The starting design is a 63-residue minibinder that lays one strand along a strand edge of its target, the [ribosomal protein bS18]-alanine N-acetyltransferase of Pseudomonadota. A binder helix rests on the target's sheet, and the tail reaches in among neighbouring loops.

Target sequence: MSAQLQVTEPDQVRFEPLTGLWLDEIAVIEQSAYVHPWSATNFKDTLAAGYEAQILLAGDTVLGYFVAMKGVDEVHLLNITVAPAYQRQGWSRLMLDALALWARGQGVEWLWLEARVSNLRALQVYTRYGFNRVGLRKDYYPDGQGQREHAIVMSLKL

Starting binder: MIRTIYHPQGSIEVEIFYDDKGKIEKAKLYDEKSKEIWELWKQPSESAIQFLIRINRMKLLKH

Computed backbone of the complex, before any changes:
């Protein structure tokens, strides 16, 4: 069931704070989107820690969400997820725009993120958005076979 | 020149490499077992290095 769904009124999508209201639905999306999903408890801990978390909605439909952490002069994107049925429709760009807007309002100069070296799709999305490759985290991600994979470190000047 | 920051238990945590003009050229981060775990290229700022040290100490979640 990898068929894509369409949003009937794309001009009416909205962002809201990601709250406990959405955790059950977020957990289902997370499990469908990742080999190593965050748990509902992980999301609860994230919200309790006060990280920035937003959810992108079309009516009652969750299109995606992101979680980010503010440092002194940087924001680190921890999770950005488009629900699988709505992928490849530009929703990640909209979420990156929202993140960048929030980060500028926080007065930081940089966004940071990591992606698996094998995640060519995500690296392409970030590069097209304007992120640059600036480093490497060695053996950061597990690969499910007892091996580990490097992460590409990317940054965007705001 | 190389500037070194140490883990609380004494092993090298960060090496910051400077070019001949005194600008930061790159940085490397090590775990508590001296394994290299991060490289930053392209003249990272001091604040970016300090942020990554903080993040590394926090053991953040991964996908």
């Amino acid at each position: 069931m990898s068929a894509q769904l369409q949003v009937t009124e794309p001009d009416q999508v909205r962002f809201e704070p990601l709250t406990g209201l959405w955790l059950d639905e977020i957990a289902v999306i997370e499990q469908s989107a990742y080999v190593h999903p965050w748990s509902a408890t992980n999301f609860k801990d994230t919200l309790a820690a006060g990280y920035e978390a937003q959810i992108l909605l079309a009516g009652d439909t969750v299109l995606g969400y992101f979680v980010a952490m503010k440092g002194v002069d940087e924001v680190h994107l921890l999770n950005i997820t488009v629900a699988p049925a709505y992928q490849r429709q530009g929703w990640s760009r909209l979420m990156l725009d929202a993140l960048a807007l929030w980060a500028r309002g926080q007065g930081v100069e940089w966004l940071w993120l990591e992606a698996r070296v094998s995640n060519l799709r995500a690296l392409q999305v970030y590069t097209r958005y304007g992120f640059n490759r600036v480093g490497l985290r060695k053996d950061y991600y597990p690969d499910g076979q007892g091996q580990r994979e490097h992460a590409i470190v990317m940054s965007l000047k705001l | 020149m190389i500037r070194t920051i140490y883990h609380p238990q004494g092993s090298i945590e960060v090496e910051i490499f400077y070019d001949d003009k005194g600008k930061i050229e790159k940085a490397k981060l090590y775990d508590e077992k001296s394994k290299e775990i991060w490289e930053l290229w392209k003249q990272p700022s001091e604040s970016a290095i300090q942020f990554l040290i903080r993040i590394n100490r926090m053991k953040l979640l991964k996908h």

Binder Ile37, Glu39 and Trp41 make backbone hydrogen bonds to target Lys138, Leu136 and Val134, while the helix covers target Met69, His76 and Trp112. Every structure and binding outcome here comes from computation rather than experiment. Each mutant carries two swaps in the binder and is compared with the template, the best design so far.

Binder Trp38 lies against target Arg137 and Val153, and binder Glu39 forms a salt bridge with target Lys138. Is the W38Q, E39F mutant worth pursuing for binding?

Prediction: No, it is expected to bind worse. No reliable placement emerges, so new contacts are unknown. Giving up both a broad ring and a charge pair may loosen the strand.

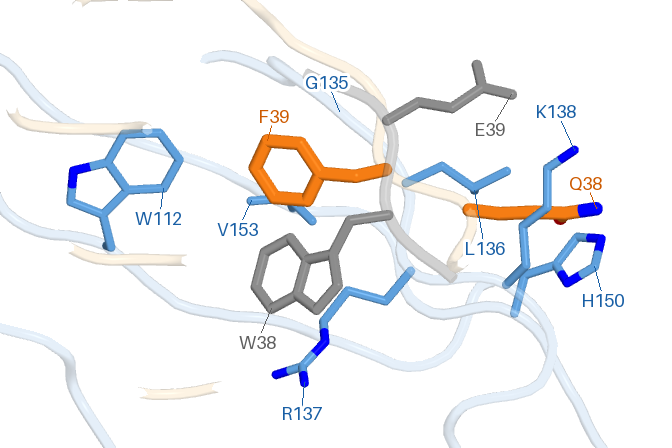
W38Q and E39F overlaid on the template's pose near target Arg137, Lys138 and Val153, with old side chains gray, new ones orange and target residues blue. Here and below, any dashes link polar atoms that lie close in one sampled model; the description keeps to bonds found in a majority of the models.

In the binder's tail, Leu61 touches target Trp38 and Asn42, while His63 hydrogen-bonds to target Glu30 and Asn79. True or false: L61T with H63F changes binding very little.

Prediction: False; modelled binding deteriorates, and the bound arrangement is uncertain. Phenylalanine lacks histidine's hydrogen-bonding nitrogens and threonine offers less nonpolar surface, either of which could matter.

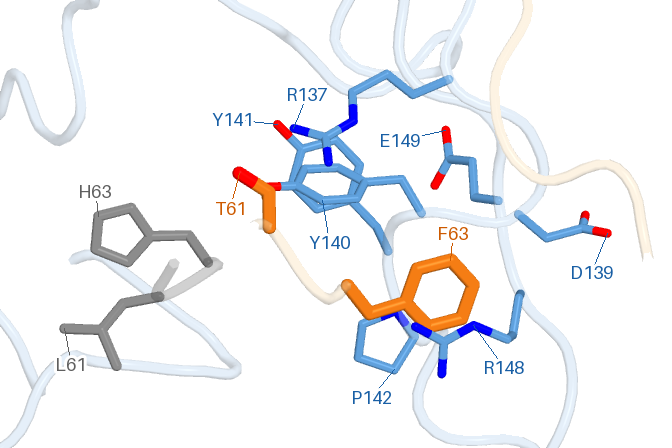
L61T and H63F overlaid on the template's pose, with target Tyr140, Tyr141 and Pro142.

Binder Glu36 pairs with target Lys138, and binder Trp38 leans on target Arg137. What happens to binding when the binder carries E36L and W38R?

Prediction: Binding probably deteriorates. The mutant cannot be placed with confidence, but removing a negative charge and adding a positive one plausibly suits this basic stretch of target poorly.

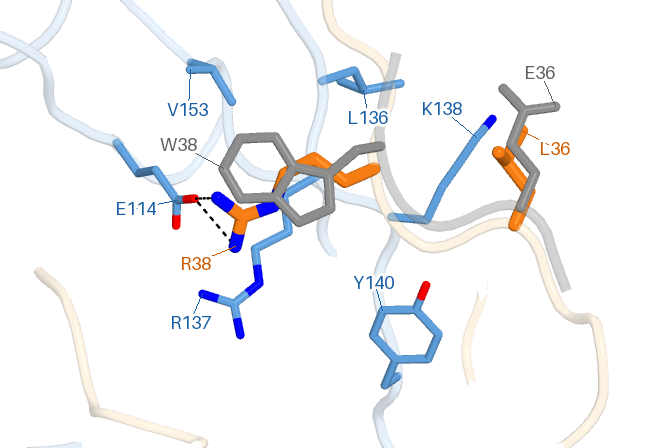
E36L and W38R near target Arg137, Lys138 and Val153.

Binder Lys35 makes a salt bridge with target Asp139, and binder Leu40 rests on target Trp112. After K35H and L40H, does the binder hold the target more or less avidly?

Prediction: Less avidly, it seems, with no dependable structure to inspect. Histidine, being polar and mostly uncharged, may be a poor substitute in both the charge pair and the greasy contact.

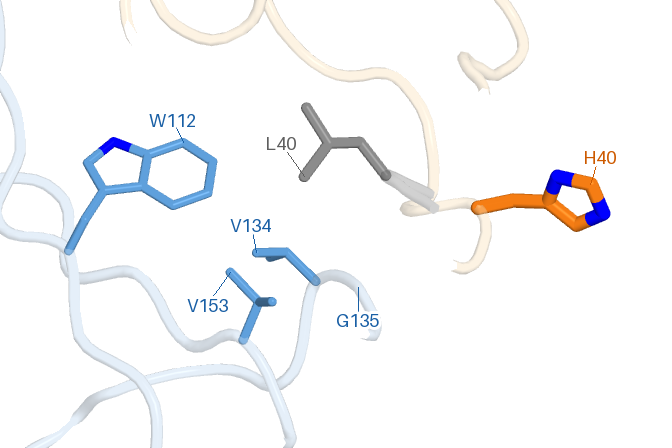
L40H overlaid on the template's pose beside target Trp112, Val134 and Val153.

Binder Trp38 covers target Arg137 and Val153, while binder Leu61 meets the target's own Trp38. Is the interaction likely to be reinforced by W38R and L61I?

Prediction: No, it is likely undermined, and its geometry is unresolved. Repulsion between the new arginine and target Arg137 is again a possible cause.

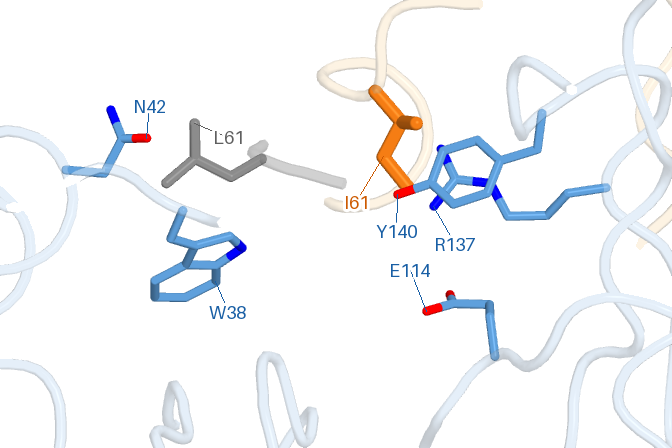
L61I overlaid on the template's pose near target Trp38, Asn42 and Tyr140.

Just past the binder's pairing strand, Trp41 spreads over target Val134, Gly135 and Leu136; on its helix, Ser47 hydrogen-bonds to target Glu74. Is the W41M, S47H mutant worth pursuing?

Prediction: No, its computed binding is worse, without a clear docking position. Methionine may not replace the flat ring, and histidine may be too bulky for serine's role.

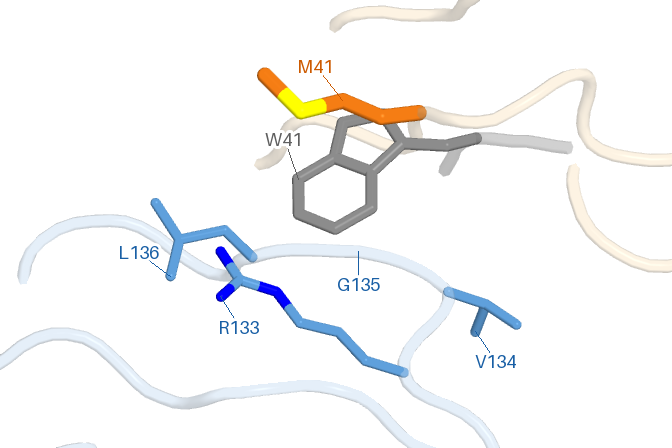
W41M beside target Arg133, Val134, Gly135 and Leu136.

Binder Trp41 lies across the target's strand edge, and binder His63 nestles among target Glu30, Tyr34, Trp38 and Asn79. True or false: W41Y with H63I makes little difference to binding.

Prediction: False; binding is expected to deteriorate. No trustworthy contacts are available, though a smaller ring at 41 and the loss of side-chain hydrogen bonds at 63 are reasonable suspects.

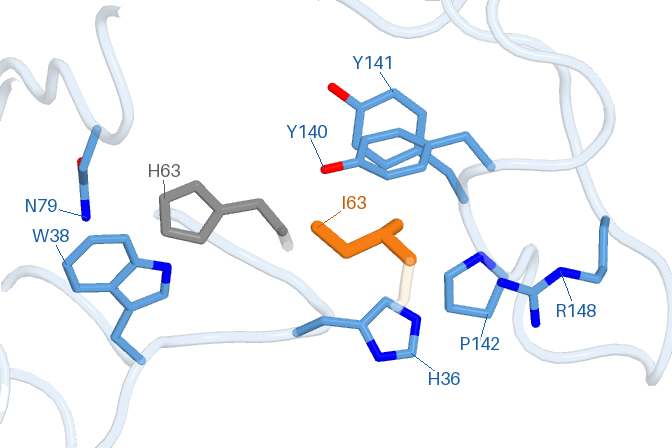
H63I overlaid on the template's pose near target His36, Trp38 and Asn79.

The binder's Trp38 and Trp41 together cover the target from Val134 to Arg137. What happens to binding with W38N and W41N?

Prediction: It probably weakens, and the binder finds no convincing position. Two small polar amides would presumably bury much less of this surface.

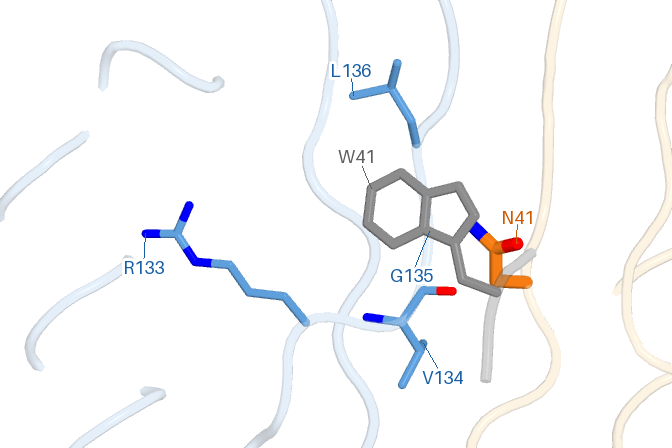
W41N overlaid on the template's pose beside target Val134, Gly135 and Leu136.

Binder Glu36 and Glu39 both form salt bridges with target Lys138. After E36N and E39H, does the binder bind more or less avidly?

Prediction: Less avidly, it seems. The complex is too uncertain to read, but leaving that lysine without either acidic partner may be costly.

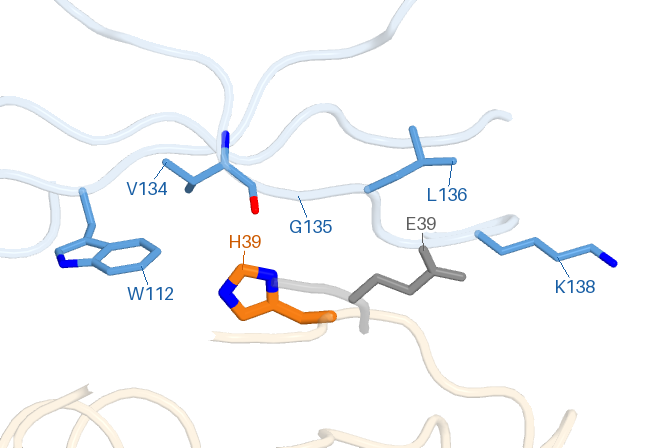
E39H near target Gly135, Leu136 and Lys138.

Binder Glu36 both touches and charge-pairs with target Lys138, and binder Leu61 sits against target Trp38 and Asn42. Are E36L and L61I likely to reinforce the interaction?

Prediction: Yes, it is likely reinforced, and this mutant becomes the template. Binder Leu36 still touches target Lys138, although both salt bridges to that lysine disappear. Binder Ile61 now meets target Tyr140, Tyr141 and Pro142 and makes a backbone hydrogen bond to target Trp38, while binder Lys62 gains a salt bridge with target Glu114. The reseated tail may explain the gain. Each swap loses when paired with W38R, which points to that arginine as the earlier liability.

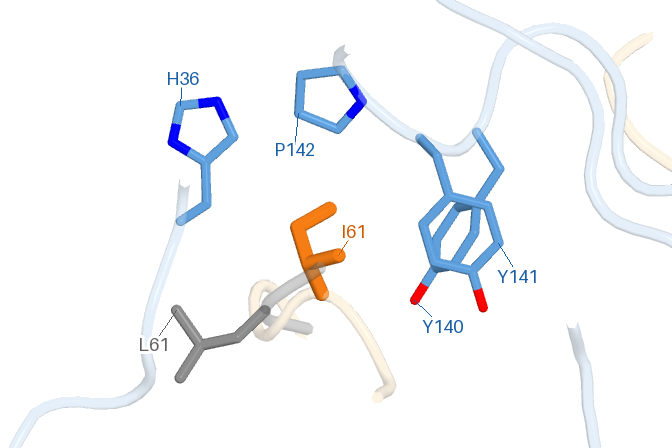
L61I, with the old binder overlaid on the new pose, near target Tyr140, Tyr141 and Pro142.

Binder Ile37 pairs through its backbone with target Lys138, and binder Leu60 now contacts target Trp38, Asn42 and Tyr140. Is the I37K, L60F mutant worth pursuing?

Prediction: No, it is modelled to bind worse, in no well-defined orientation. Lysine favors strands less than isoleucine does and adds charge near a basic patch, while phenylalanine may crowd the tail.

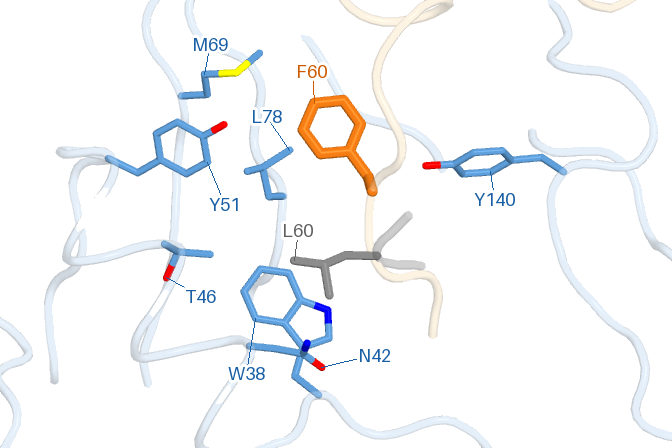
L60F among target Trp38, Asn42, Thr46 and Tyr51.

Binder Trp38 rests on target Arg137, and binder Ile61 lies along target Tyr140, Tyr141 and Pro142. True or false: compared with the template, W38L with I61P changes binding very little.

Prediction: False; computed binding improves, and both swaps are carried forward. Binder Leu38 keeps the contact with target Arg137. Binder Pro61 fits against target Pro37, Trp38 and Asn42, retaining its backbone hydrogen bond, and the backbone of binder His63 regains a bond to target Arg116. Proline may hold the tail in a useful shape, though the two swaps' effects cannot be separated.

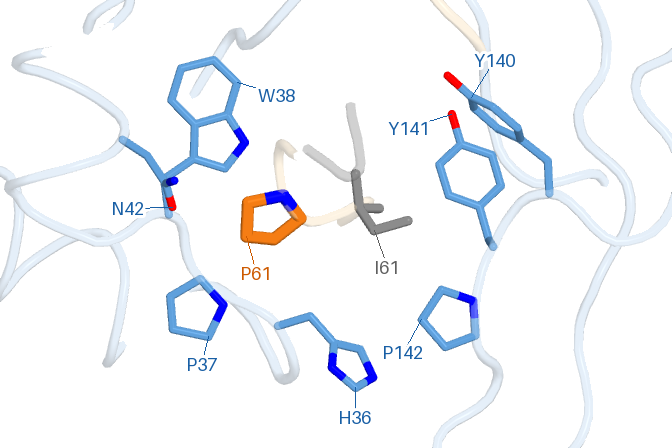
I61P beside target Pro37, Trp38 and Asn42.

On the binder's helix, Ser47 hydrogen-bonds to target Glu74, and Ile55 touches target Met69 and His76. What happens to binding with S47A and I55K?

Prediction: It probably stays level, so the template is kept. Binder Ala47 loses the hydrogen bond, while binder Lys55 leaves target Met69, stays on His76 and forms a salt bridge with target Glu114. The gains and losses may cancel.

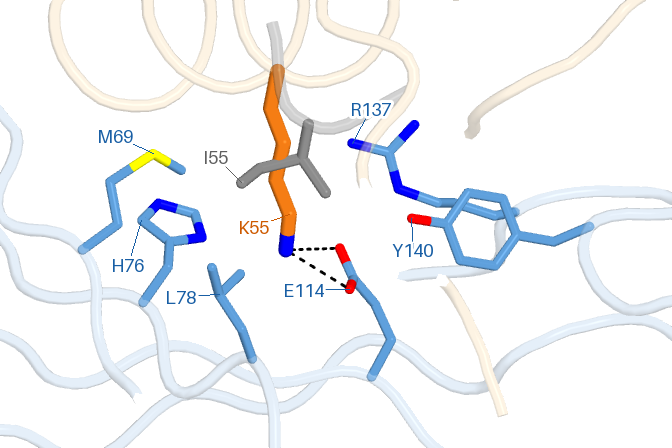
I55K near target Met69, His76 and Glu114.

Binder Lys35 pairs with target Asp139, and binder Leu52 presses on target Trp112 while its backbone bonds to target Arg137. After K35M and L52A, is binding more or less avid?

Prediction: Far less avid, it seems, and no credible complex results. Methionine cannot keep the salt bridge, and alanine may leave a hollow beneath the helix.

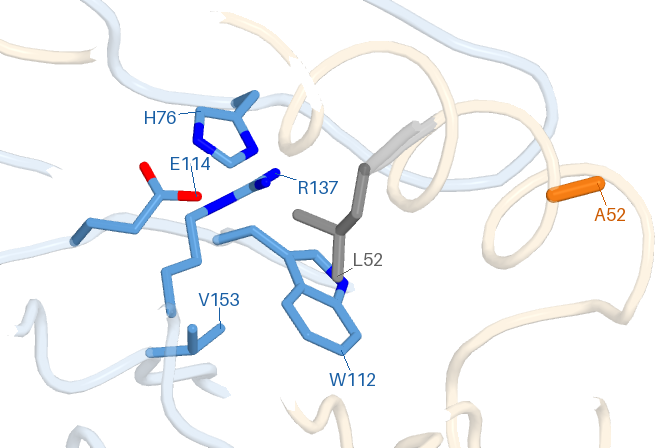
L52A overlaid on the template's pose near target His76, Trp112 and Arg137.

Binder Lys42 touches target Val134, and binder His63 hydrogen-bonds to target Glu30 beside target Tyr34, Trp38 and Asn79. Is the interaction likely to be reinforced by K42G and H63R?

Prediction: Yes, likely reinforced, and both swaps join the template. Binder Arg63 trades the bond with target Glu30 for bonds to target Tyr34 and the backbone of Leu78. Binder Gly42 makes no lasting contact, but its neighbour Leu40 reaches target Val134, and binder Trp41 bonds to the backbone of target Arg133. Arginine's reach, glycine's flexibility or both could be responsible.

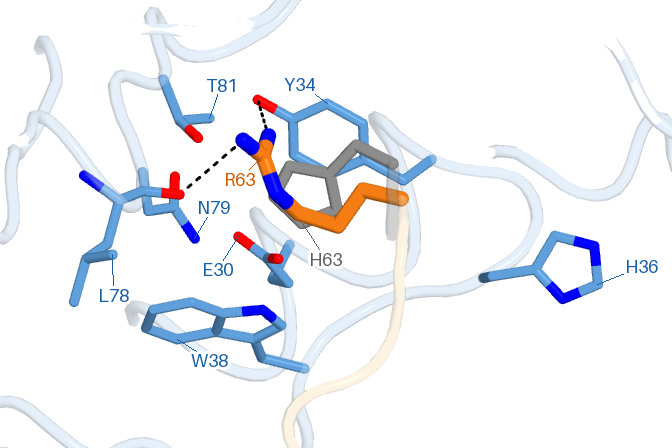
H63R among target Glu30, Tyr34, Trp38, Leu78 and Asn79.

Binder Leu52 sits on target Trp112, and binder Ile55 on target Met69 and His76. Is the L52Y, I55L mutant worth pursuing?

Prediction: No, it is expected to bind worse. Binder Tyr52 touches more of the target and hydrogen-bonds to its Glu114, yet binder Leu55 and Arg54 lose target Met69, and binder Phe51 loses target Lys70. The larger ring may nudge the helix out of place.

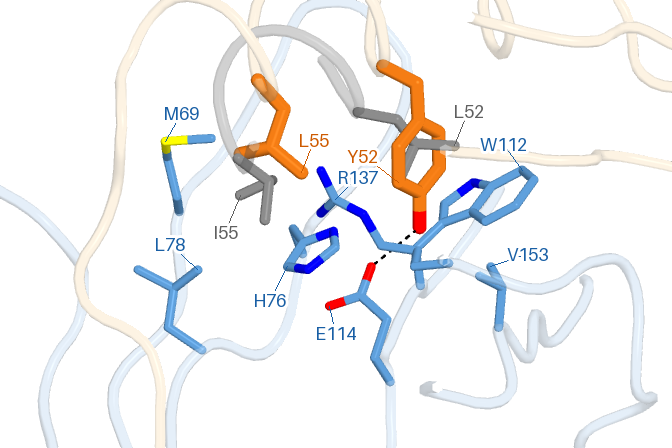
L52Y and I55L near target Met69, His76, Trp112 and Glu114.

Binder Leu52 contacts target Trp112, whereas binder Asn56, a helical turn away, only grazes target Arg137. True or false: L52Y with N56L leaves binding much the same.

Prediction: False; modelled binding deteriorates. Binder Leu56 remains peripheral, and Tyr52 again bonds to target Glu114. Binder Leu40 slips off target Trp112 and Val134, and binder Phe51 off target Lys70. The repeated result suggests that tyrosine's new bond does not repay the disturbance around it.

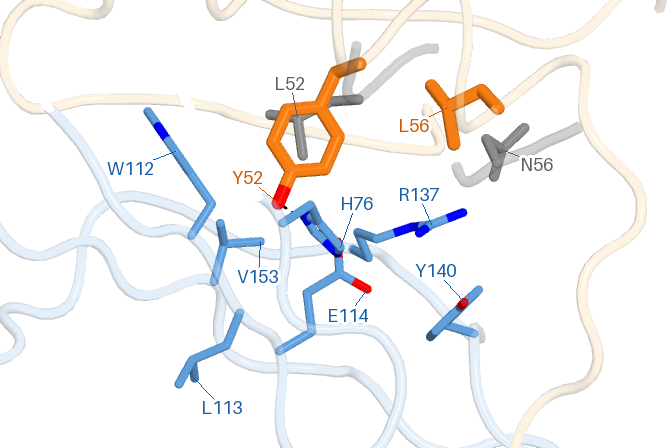
L52Y and N56L near target His76, Trp112, Glu114 and Arg137.

Binder Leu60 lies against target Trp38, Asn42 and Thr46, and binder Arg63 engages target Tyr34, Trp38, Leu78 and Asn79. What happens to binding with L60F and R63A?

Prediction: It probably deteriorates sharply. Binder Phe60 shifts to target Tyr51 and Leu78, and binder Ala63 keeps only the backbone bond to target Arg116. Emptying the arginine's site is a likely cause, although L60F also appears in an earlier losing mutant.

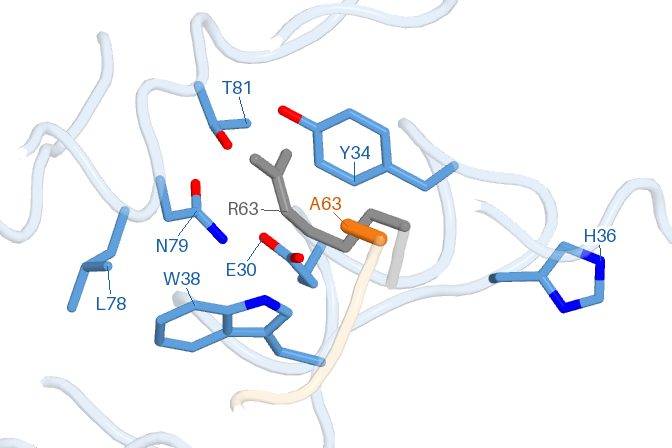
R63A among target Tyr34, Trp38, Leu78 and Asn79.

Binder Leu38 touches target Arg137, and binder Phe51 spans target Met69, Lys70, Gly71, Glu74 and His76. After L38W and F51N, does the binder bind more or less avidly?

Prediction: Far less avidly, it seems. Binder Trp38 still meets target Arg137, but binder Asn51 merely brushes the patch that the ring covers in the template. Since earlier templates accommodate tryptophan at 38, losing the phenylalanine is the more plausible main cause.

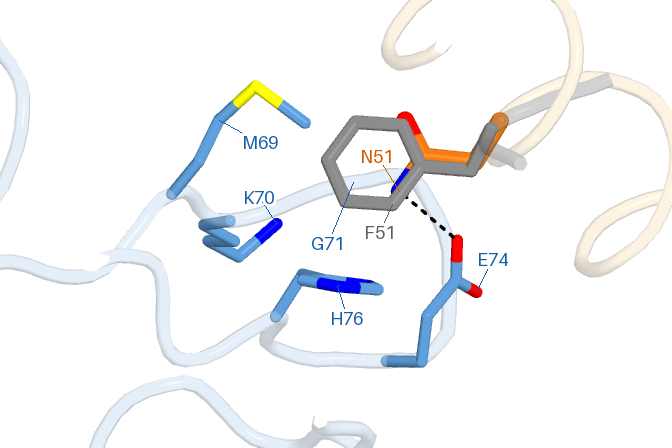
F51N beside target Met69, Lys70, Gly71, Glu74 and His76.

The best design overall carries E36L, W38L, K42G, L61P (by way of isoleucine) and H63R. It is predicted to bind far better than the start, with a confidently modelled interface.

Final binder: MIRTIYHPQGSIEVEIFYDDKGKIEKAKLYDEKSKLILELWGQPSESAIQFLIRINRMKLPKR

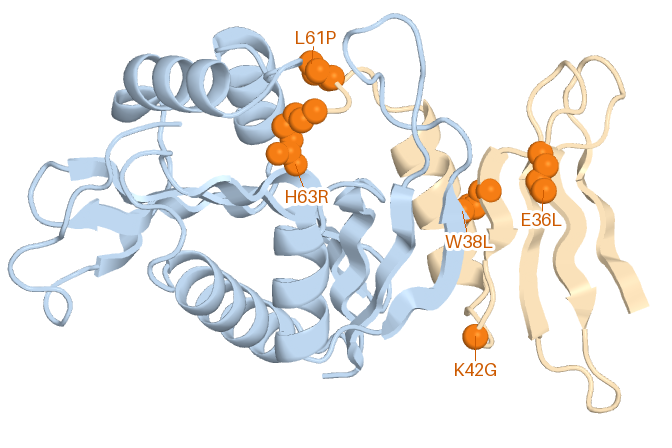
The whole final complex, with the target pale blue, the binder pale orange and side chains that differ from the start as orange spheres.

The predictions favor a binder that holds three parts of this target, though paired swaps make each residue's role an inference. Along the strand edge, they favor backbone pairing through binder positions 37, 39 and 41, with tryptophan at 41, leucines at 36, 38 and 40, and a lysine at 35 facing target Asp139. Glycine is acceptable at 42, and salt bridges to target Lys138 appear dispensable. Added positive charge at binder 37 or 38 and small polar replacements for the hydrophobic side chains look best avoided.

On the sheet, they favor an aromatic ring at binder 51 and a medium-sized aliphatic side chain at 52 against target Trp112, where mutants with alanine or tyrosine fare worse. Binder positions 47 and 55 seem more forgiving.

In the binder's tail, they favor leucine over phenylalanine at 60 and proline at 61, both against target Trp38. Position 63 appears to need a large hydrogen-bonding side chain, with arginine reaching target Tyr34 and the Leu78 backbone; every mutant with a nonpolar residue there is predicted to bind worse.